# Bench notes on a nanobody against a PqqD family protein

Target, a PqqD family protein from Nocardia: MNTPSPTMPTAAAASVTRTGDMWTLVPSTADGEVLVVNHTGHQIFQHCDGRHSASDIAHELAEMTGVSADDVIEDVTRFVHRLAAAGLVAR

Starting nanobody, numbered sequentially along the chain: QVQLQESGGGLVQPGGSLRLSCAASGSFFSLNTMGWYRQAPGKQREPVAISYPDGSTEYAEPVKGRFTISRDNAQNKVYLQMNSLKPEDTAVYYCWLKSFFTSEESWGQGTQVTVSS

A model of the two together, with the target as the first chain:
């Protein structure tokens, strides 16, 4: 079964609440999953705006972390899929 | 959710060497901070060696020059090479991981290292 690859991930409707250095992401759907993320996880969620590919996001993270984008892109893709599975990113 | 399993502990004479291994399973990210902590009887758990996503490392002062942390992200493993072991290194050693995206911490169950004649 082929899963369409989201080239430009887009955040779904969600409530976002900051408590200290953590953000709670609450999906609008009843069967979604609440995720608590740190600043980096929140930055990725904010870049899920339909205007950034996973590669674009990975390059920005590489600038922040000092790790090459090739090393980062797999992790970003997995995290975006985690967000999608929670109902926080459109599939 | 990451599960951590240590191996490689045991009994060794002073001056000897051991290599600890930690296998990570589940939703592993290569960007996680990973490391080793230890807890001697009657003492608080303390950091030993930390490997950061950018490749930098940090060591507790008593182990500098004797212990080396390394990681193999392709195999989801982290290692602690312990050389020139001393009786004061006797402790349970725990693998530790901090999620890059959520800051959630995960701990292994620990492996005993005993340095004694």
């Amino acid at each position: 079964m082929n899963t369409p690859s989201p080239t430009m991930p887009t955040a779904a409707a969600a409530s976002v609440t900051r408590t200290g250095d953590m953000w709670t992401l609450v999906p609008s759907t009843a069967d979604g999953e609440v995720l608590v993320v740190n600043h980096t996880g929140h930055q990725i969620f904010q870049h899920c705006d339909g205007r950034h590919s996973a590669s674009d996001i990975a390059h920005e993270l590489a600038e922040m972390t000092g790790v090459s984008a090739d090393d980062v892109i797999e992790d970003v893709t997995r995290f975006v899929h985690r967000l999608a599975a929670a109902g926080l990113v459109a599939r | 959710q990451v599960q951590l399993q240590e191996s490689g502990g045991g009994l060794v004479q002073p001056g000897g060497s051991l290599r600890l291994s930690c296998a990570a399973s589940g939703s592993f990210f290569s960007l996680n901070t990973m490391g080793w902590y230890r807890q001697a009887p009657g003492k608080q758990r303390e950091p030993v060696a930390i490997s950061y996503p950018d490749g930098s490392t940090e060591y507790a002062e008593p182990v500098k020059g004797r212990f080396t942390i390394s990681r193999d992200n392709a195999q989801n493993k982290v290692y602690l090479q312990m050389n020139s072991l001393k009786p004061e290194d006797t402790a349970v050693y725990y693998c530790w991981l901090k999620s890059f995206f959520t800051s959630e911490e995960s701990w292994g169950q620990g492996t005993q290292v005993t340095v004694s004649s």

Whether each change helps or hurts binding is a computed prediction, as are the structures, and no experiment has checked either.

## 1. Phenylalanine 100 to tyrosine, threonine 102 to aspartate

Both mutations sit in CDR3 of the starting design, which serves as the first reference. There, the binder's Phe100 hydrogen-bonds through its backbone to target Asn38 and rests against target Thr40, while the binder's Thr102 lies against target Val37.

Carrying both mutations, the binder is probably no different from the reference, which stays in place. Tyr100 keeps both of Phe100's contacts, and Asp102 only grazes the target. The likely reason is that tyrosine preserves the aromatic ring, leaving the main contacts of this stretch intact.

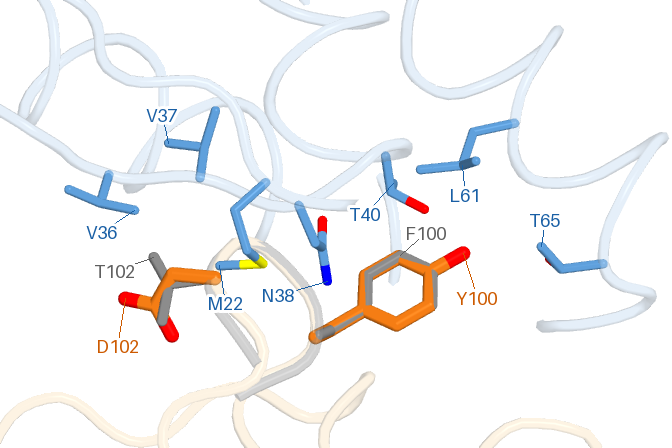
Close-up of phenylalanine 100 to tyrosine and threonine 102 to aspartate near target Val37, Asn38 and Thr40, with old side chains gray, new ones orange and target residues blue. Here and below, any dashes link polar atoms that lie close in one sampled model; a bond that most other predictions lack is treated as absent in the text.

## 2. Phenylalanine 28 to tyrosine, serine 99 to lysine, phenylalanine 100 to threonine

In the reference, the binder's Phe28, in CDR1, makes a backbone hydrogen bond to target Arg78. In CDR3, Ser99 lightly touches target Asn38, and Phe100 has the contacts described above.

Per the model, binding with these three mutations moves sharply downward relative to the reference, which is kept. The candidate's placement is too uncertain for new contacts to be read. Threonine removes an aromatic ring and lysine adds a charge, and either might contribute, but the three changes cannot be separated.

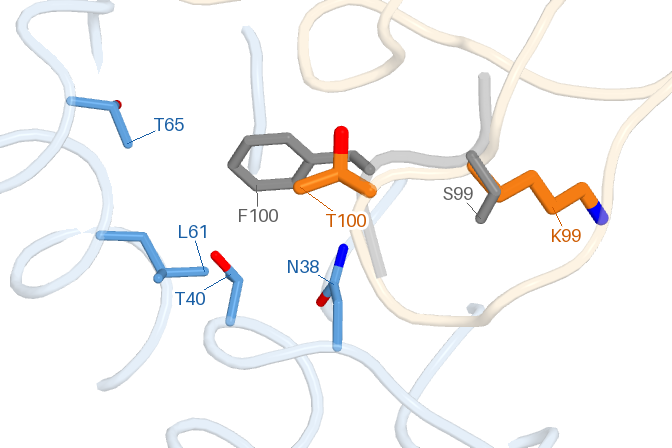
Close-up of serine 99 to lysine and phenylalanine 100 to threonine, with target Asn38, Thr40, Leu61 and Thr65.

## 3. Proline 53 to isoleucine

Proline 53 is in CDR2, at the edge of the interface, where it makes only slight contact with target Val67.

Entry proline 53 to isoleucine, predicted effect: neutral for binding. The reference is unchanged. Ile53 does rest more fully against Val67, a sensible pairing of two greasy side chains, but one extra contact at the margin probably adds too little to matter.

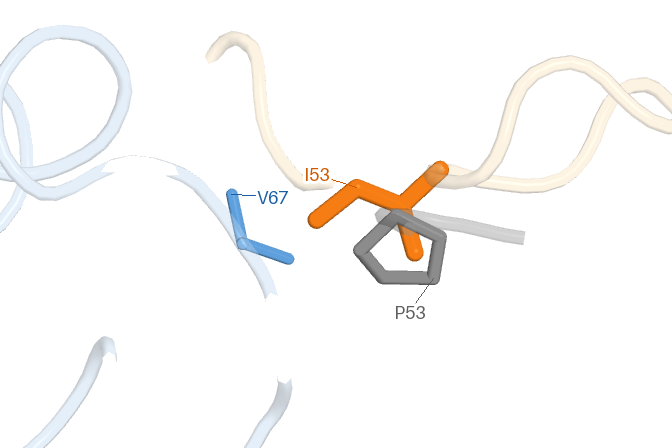
Close-up of proline 53 to isoleucine beside target Val67.

## 4. Phenylalanine 29 to leucine, serine 30 to methionine, leucine 31 to lysine

These are three neighbors in CDR1. The binder's Phe29 lies against target Asp75, Arg78 and Phe79. Ser30 hydrogen-bonds to Asp75 through its backbone and makes a further hydrogen bond to the same residue. Leu31 covers target Val67, Val72 and Asp75, and its backbone also bonds to Asp75.

A triple change is made to the binder, and the predicted outcome is a decline in binding. The reference stays. No reliable arrangement emerges for the new side chains. One plausible factor is lysine's charge arriving where leucine had met two valines, though the blame cannot be divided.

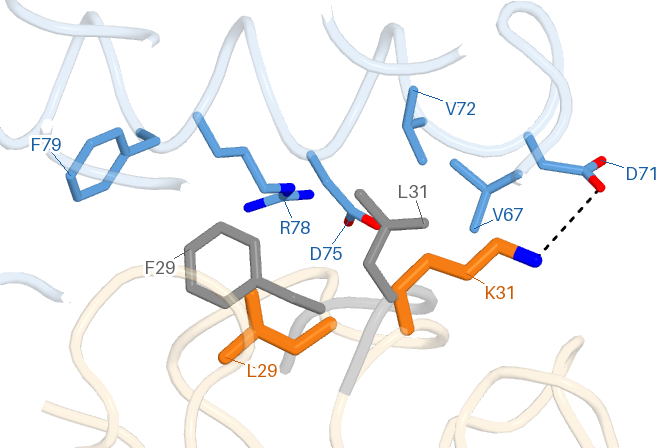
Close-up of phenylalanine 29 to leucine and leucine 31 to lysine, with target Val67, Val72, Asp75, Arg78 and Phe79.

## 5. Serine 30 to isoleucine, phenylalanine 100 to glycine

This candidate pairs a CDR1 mutation with a CDR3 mutation. In the reference, the binder's Ser30 has its two hydrogen bonds to target Asp75, and Phe100 has its backbone bond to target Asn38 plus contact with target Thr40.

As long as both mutations are included, the binder is expected to outbind the reference. This candidate becomes the new reference. Ile30 keeps the backbone bond to Asp75 and now lies against target Asp71. Gly100 keeps the backbone bond to Asn38 but gives up Thr40. Nearby, the binder's Ser103 gains a backbone pairing with target Val36. Glycine's small size may let CDR3 settle closer, but the two mutations share the credit.

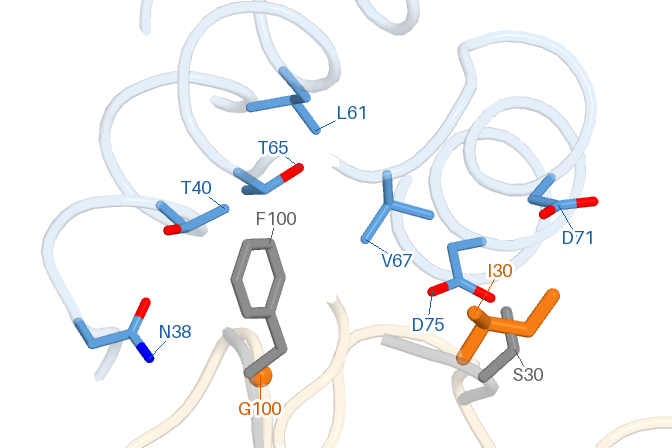
Close-up of serine 30 to isoleucine and phenylalanine 100 to glycine, with target Asn38, Thr40, Asp71 and Asp75.

## 6. Proline 53 to aspartate, phenylalanine 101 to valine, threonine 102 to leucine

In the reference, the binder's Pro53 barely meets target Val67. Phe101, in CDR3, pairs backbone to backbone with target Asn38 and covers target Thr40, Gly41, Ile44, Asp75 and Phe79. Thr102 lies against Phe79.

Carrying all three mutations, the binder is probably much weaker than the reference, which is retained. The whole pose shifts. Asp53 gains hydrogen bonds to target Thr40, but Val101 no longer reaches Ile44 or Asp75, and Leu102 has only glancing contacts. Valine is smaller than phenylalanine and probably fills less of this greasy patch; the separate contributions remain unknown.

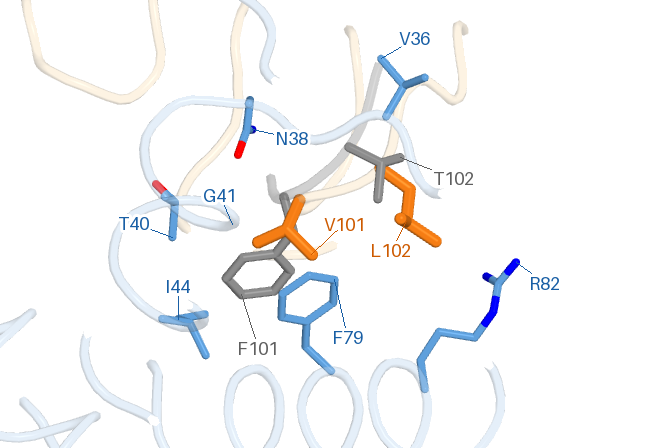
Close-up of phenylalanine 101 to valine and threonine 102 to leucine, with target Asn38, Thr40, Gly41, Ile44 and Phe79.

## 7. Glycine 100 to serine

The binder's Gly100, in CDR3, makes a backbone hydrogen bond to target Asn38.

Per the model, binding after glycine 100 to serine moves sharply downward relative to the reference, which is kept. Ser100 retains that bond, while the neighboring Ser103 swaps its contacts with target Val36 for a hydrogen bond to Asn38. Even this small side chain may restrict a loop that benefits from glycine's freedom, though the contacts alone do not account for so large a drop.

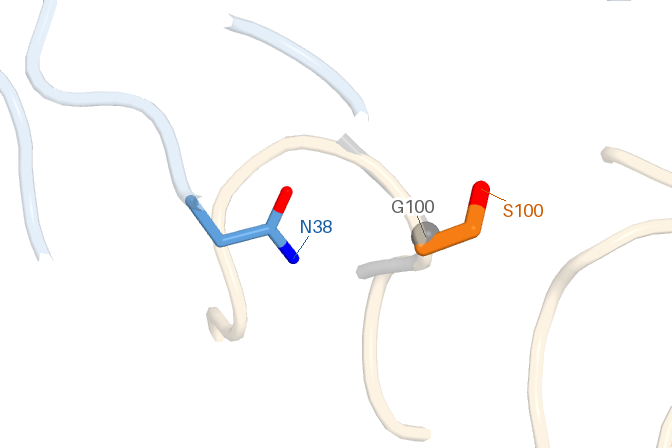
Close-up of glycine 100 to serine beside target Asn38.

## 8. Phenylalanine 29 to valine, glycine 100 to leucine

The binder's Phe29 lies against target Asp75, Arg78 and Phe79 from CDR1; Gly100 holds target Asn38 through its backbone in CDR3.

Entry phenylalanine 29 to valine with glycine 100 to leucine, predicted effect: strongly unfavorable for binding. The reference stays. The modelled interface is not dependable enough to describe. Valine lacks an aromatic ring and leucine adds bulk where there was none; both could hurt, and this candidate does not tell them apart.

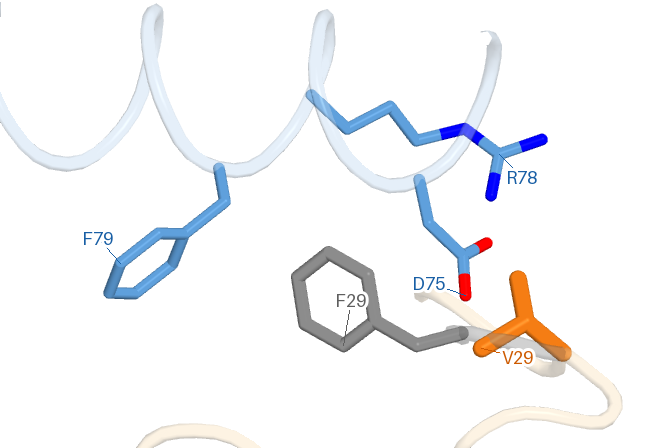
Close-up of phenylalanine 29 to valine, the variant laid onto the earlier design's pose, with target Asp75, Arg78 and Phe79.

## 9. Glycine 100 to histidine

The same CDR3 glycine is changed alone, with its backbone bond to target Asn38 at stake.

A change is made to the binder, glycine 100 to histidine, and the predicted outcome for binding is a steep decline. The reference is unchanged. The model offers no trustworthy set of contacts for His100. Its sizeable ring probably does not suit the loop as now arranged.

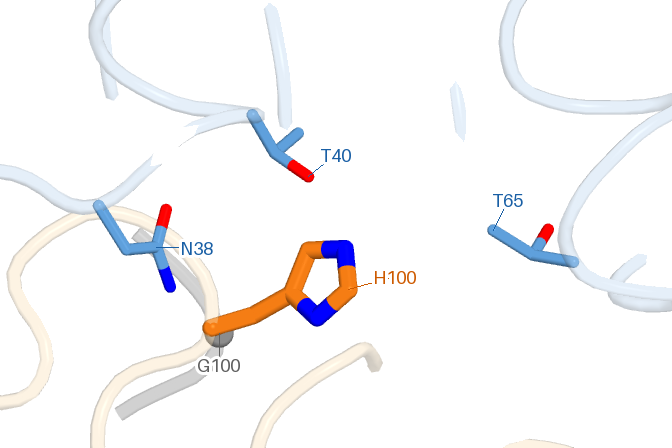
Close-up of glycine 100 to histidine, with target Asn38, Thr40 and Thr65.

## 10. Glycine 100 to asparagine, glutamate 104 to aspartate

Besides Gly100 and its bond to target Asn38, this candidate alters the binder's Glu104, a CDR3 residue that forms a salt bridge with target Arg82.

As long as both mutations are included, the binder is expected to underperform the reference by a wide margin. The reference holds. The new contacts cannot be read with confidence. Aspartate keeps the negative charge but is shorter, so it may reach Arg82 less well; asparagine adds a side chain at position 100. Their shares are unresolved.

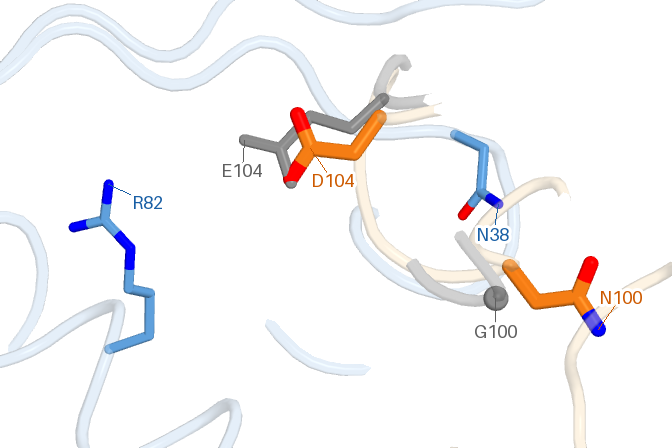
Close-up of glycine 100 to asparagine and glutamate 104 to aspartate, with target Asn38 and Arg82.

## 11. Threonine 102 to serine, serine 103 to lysine

In the reference's CDR3, the binder's Thr102 rests on target Phe79. Ser103 lies against target Met22 and Val36, and also pairs with Val36 backbone to backbone.

Carrying both mutations, the binder is probably far weaker than the reference, which remains. No clear pose comes out of the prediction. Lysine brings length and charge to a spot lined by methionine and valine, a likely mismatch, although the serine change cannot be excluded as a contributor.

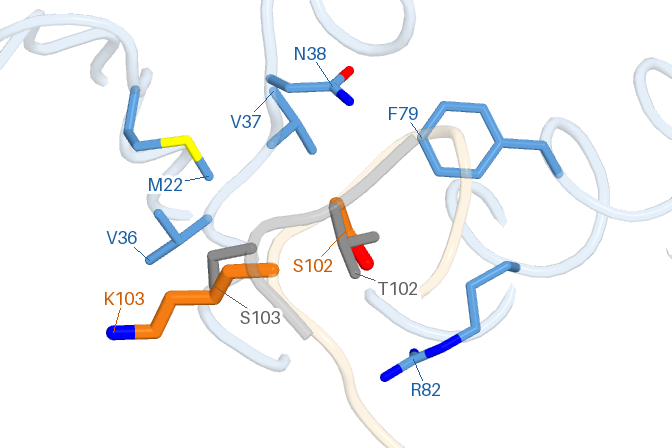
Close-up of threonine 102 to serine and serine 103 to lysine, with target Met22, Val36 and Phe79.

## 12. Phenylalanine 29 to tyrosine, aspartate 54 to asparagine, glutamate 104 to glutamine

The binder's Phe29 contacts target Asp75, Arg78 and Phe79; Asp54, in CDR2, sits against target Gly66; Glu104 has its salt bridge with target Arg82.

Per the model, binding with these three mutations moves upward relative to the reference, and this candidate takes over as the reference. Tyr29 and Asn54 keep their predecessors' contacts, while Gln104 has no steady contact with the target. Tyrosine preserves the aromatic character of position 29, but nothing in the contacts explains the gain or assigns it to one mutation.

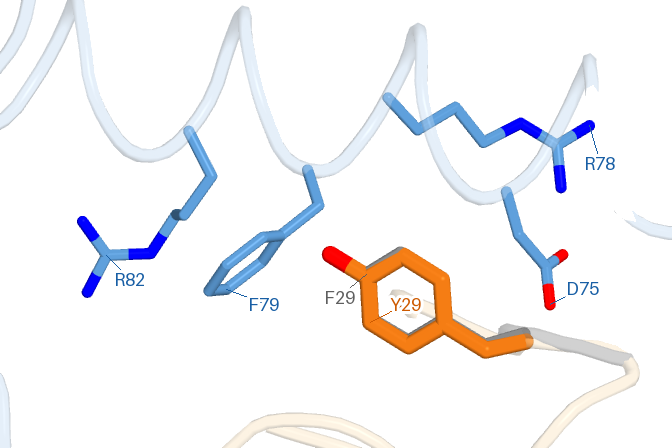
Close-up of phenylalanine 29 to tyrosine, with target Asp75, Arg78, Phe79 and Arg82.

## 13. Glycine 100 to glutamine

The binder's Gly100 still makes its backbone bond to target Asn38 in the new reference.

Entry glycine 100 to glutamine, predicted effect: strongly unfavorable for binding. The reference stays. Gln100 keeps the bond, and Ser103 again trades its contacts with target Val36 for a hydrogen bond to Asn38. The longer side chain is probably a burden here, since it brings no target contact of its own.

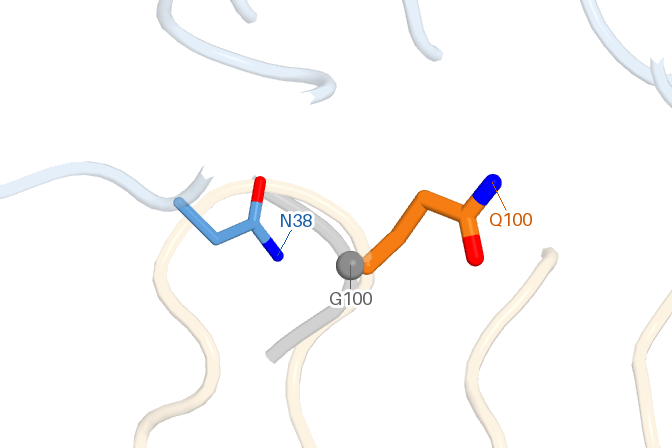
Close-up of glycine 100 to glutamine beside target Asn38.

## 14. Threonine 102 to proline

In the current reference, the binder's Thr102 makes only passing contact with target Val36, Val37, Asn38 and Phe79.

A change is made to the binder, threonine 102 to proline, and the predicted outcome for binding is a severe decline. The reference is retained. The pose is too uncertain to interpret. Because little direct contact was there to lose, proline's rigidity may be disturbing the shape of CDR3.

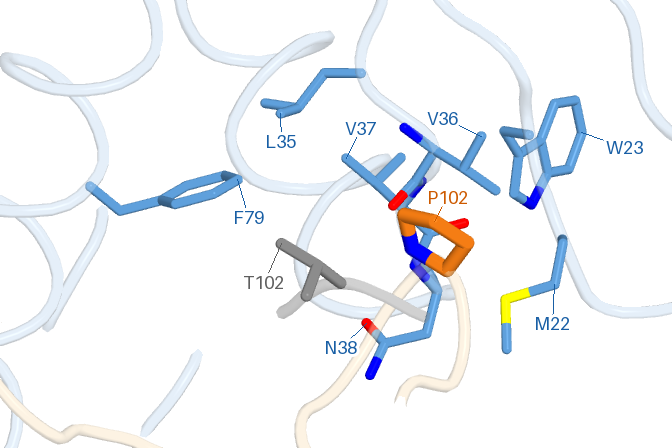
Close-up of threonine 102 to proline, the variant laid onto the earlier design's pose, with target Val36, Val37, Asn38 and Phe79.

## 15. Serine 99 to aspartate

The binder's Ser99, at the start of the CDR3 contact stretch, makes a backbone hydrogen bond to target Asn38.

As long as serine 99 to aspartate is included, the binder is expected to outbind the reference. It becomes the new reference. Asp99 itself scarcely meets Asn38, while Ser103 gives up target Val36 and hydrogen-bonds to Asn38. These contacts do not explain the improvement; any benefit may lie within the binder's own loop.

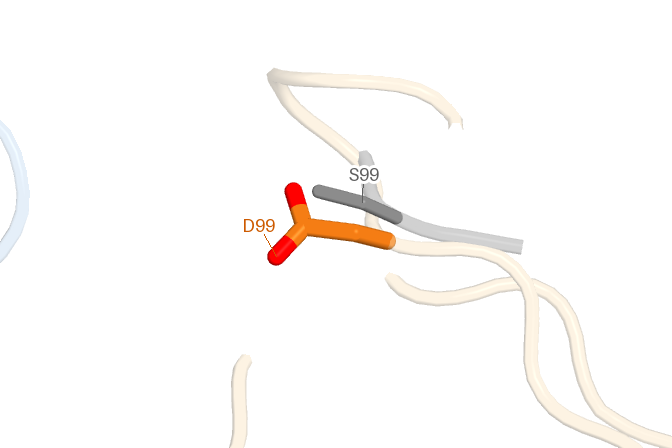
Close-up of serine 99 to aspartate, with no target residue near enough to be drawn.

## 16. Leucine 31 to asparagine

The binder's Leu31, in CDR1, covers target Thr65, Val67 and Val72, and its backbone bonds to target Asp75.

Carrying leucine 31 to asparagine, the binder is probably weaker than the reference, which is kept. Asn31 retains the backbone bond but loses all three side-chain contacts. Swapping a greasy side chain for a polar one beside two valines is a likely cause.

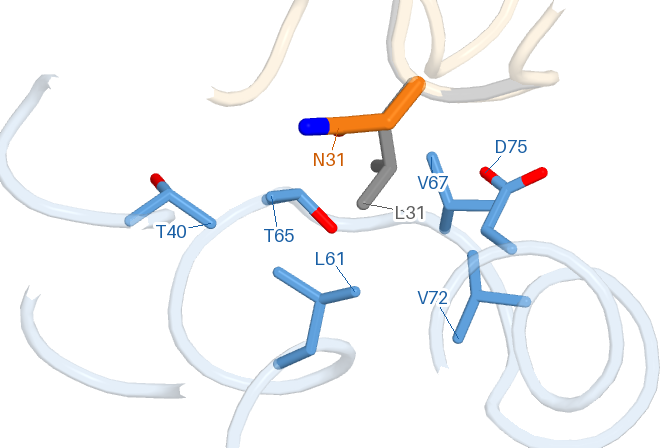
Close-up of leucine 31 to asparagine, with target Thr65, Val67, Val72 and Asp75.

## 17. Isoleucine 30 to lysine, serine 103 to asparagine

The binder's Ile30 lies against target Asp71 and bonds through its backbone to target Asp75. In CDR3, Ser103 touches target Met22 and hydrogen-bonds to target Asn38.

Per the model, binding with both mutations moves neither up nor down relative to the reference, which stays. Lys30 keeps the earlier contacts and adds a salt bridge with target Glu74; Asn103 keeps its contacts and also leans on Asn38. Lysine's charge suits this acidic edge, yet the added contacts bring no predicted net gain.

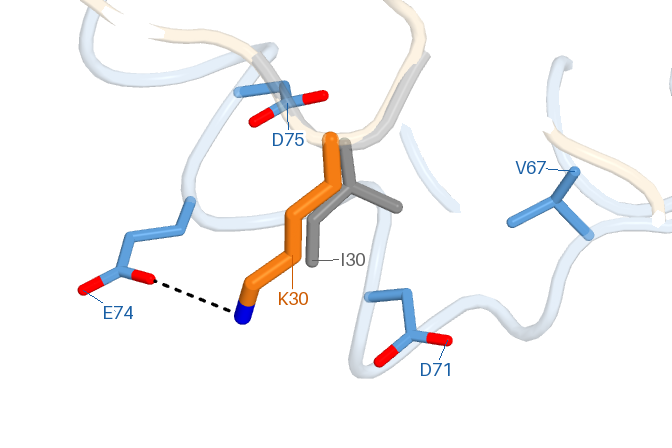
Close-up of isoleucine 30 to lysine, with target Asp71, Glu74 and Asp75.

## 18. Phenylalanine 28 to leucine, leucine 31 to arginine

The binder's Phe28 bonds through its backbone to target Arg78, and Leu31 covers target Thr65, Val67 and Val72 while bonding to target Asp75.

Entry phenylalanine 28 to leucine with leucine 31 to arginine, predicted effect: strongly unfavorable for binding. The reference stands. No dependable contacts can be assigned. Arginine's charge probably fits poorly against the valines, but the loss of the aromatic ring at 28 may also count.

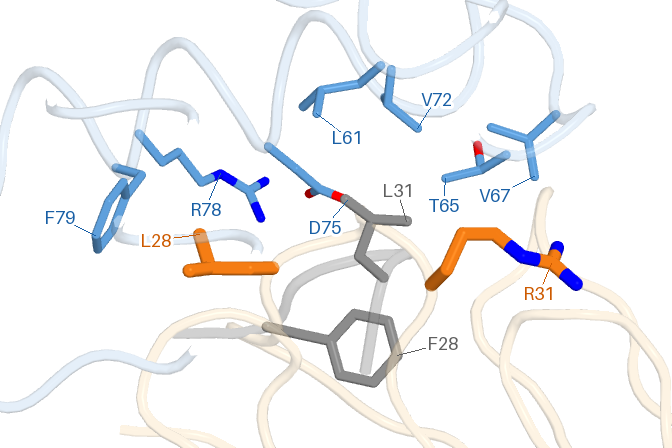
Close-up of phenylalanine 28 to leucine and leucine 31 to arginine, with target Val67, Val72, Asp75 and Arg78.

## Overall best and what this target wants

The overall best is the candidate from entry 15, predicted to bind far better than the starting design. It carries Tyr29, Ile30, Asn54, Asp99, Gly100 and Gln104.

Final nanobody: QVQLQESGGGLVQPGGSLRLSCAASGSFYILNTMGWYRQAPGKQREPVAISYPNGSTEYAEPVKGRFTISRDNAQNKVYLQMNSLKPEDTAVYYCWLKDGFTSQESWGQGTQVTVSS

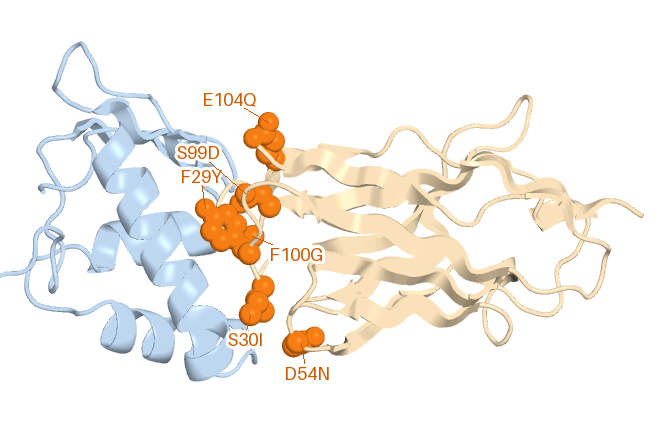
The whole final complex, target pale blue and binder pale orange, with side chains that differ from the start as orange spheres.

The predictions favor a binder that grips this target with CDR1 and CDR3. In CDR1, position 31 wants a greasy side chain against target Val67 and Val72: asparagine alone weakens the prediction, and lysine and arginine appear only in losing combinations. Position 29 seems to want an aromatic ring near target Phe79, since tyrosine appears in a gain and leucine and valine in losses, always alongside other mutations. Keeping Phe28 is the cautious choice for the same reason. Position 30 is more forgiving: isoleucine joins a gain, and lysine, paired with another change, is neutral.

In CDR3, Phe101 fills the greasy patch around target Ile44 and Phe79, and its only replacement, valine, belongs to a losing set. Once glycine is at position 100, it is best left alone: serine, histidine and glutamine each cause a large predicted loss by themselves. The original phenylalanine was workable, however, and glycine's arrival was never tested apart from Ile30. Aspartate at 99 helps by itself, for reasons the contacts do not show. Proline at 102 is best avoided, as, more tentatively, is lysine at 103. The salt bridge from position 104 to target Arg82 appears dispensable, at least alongside Tyr29 and Asn54.

The broader lesson is that added contacts do not guarantee a better prediction: keeping greasy surfaces matched and CDR3 free to hold its shape seems to matter more.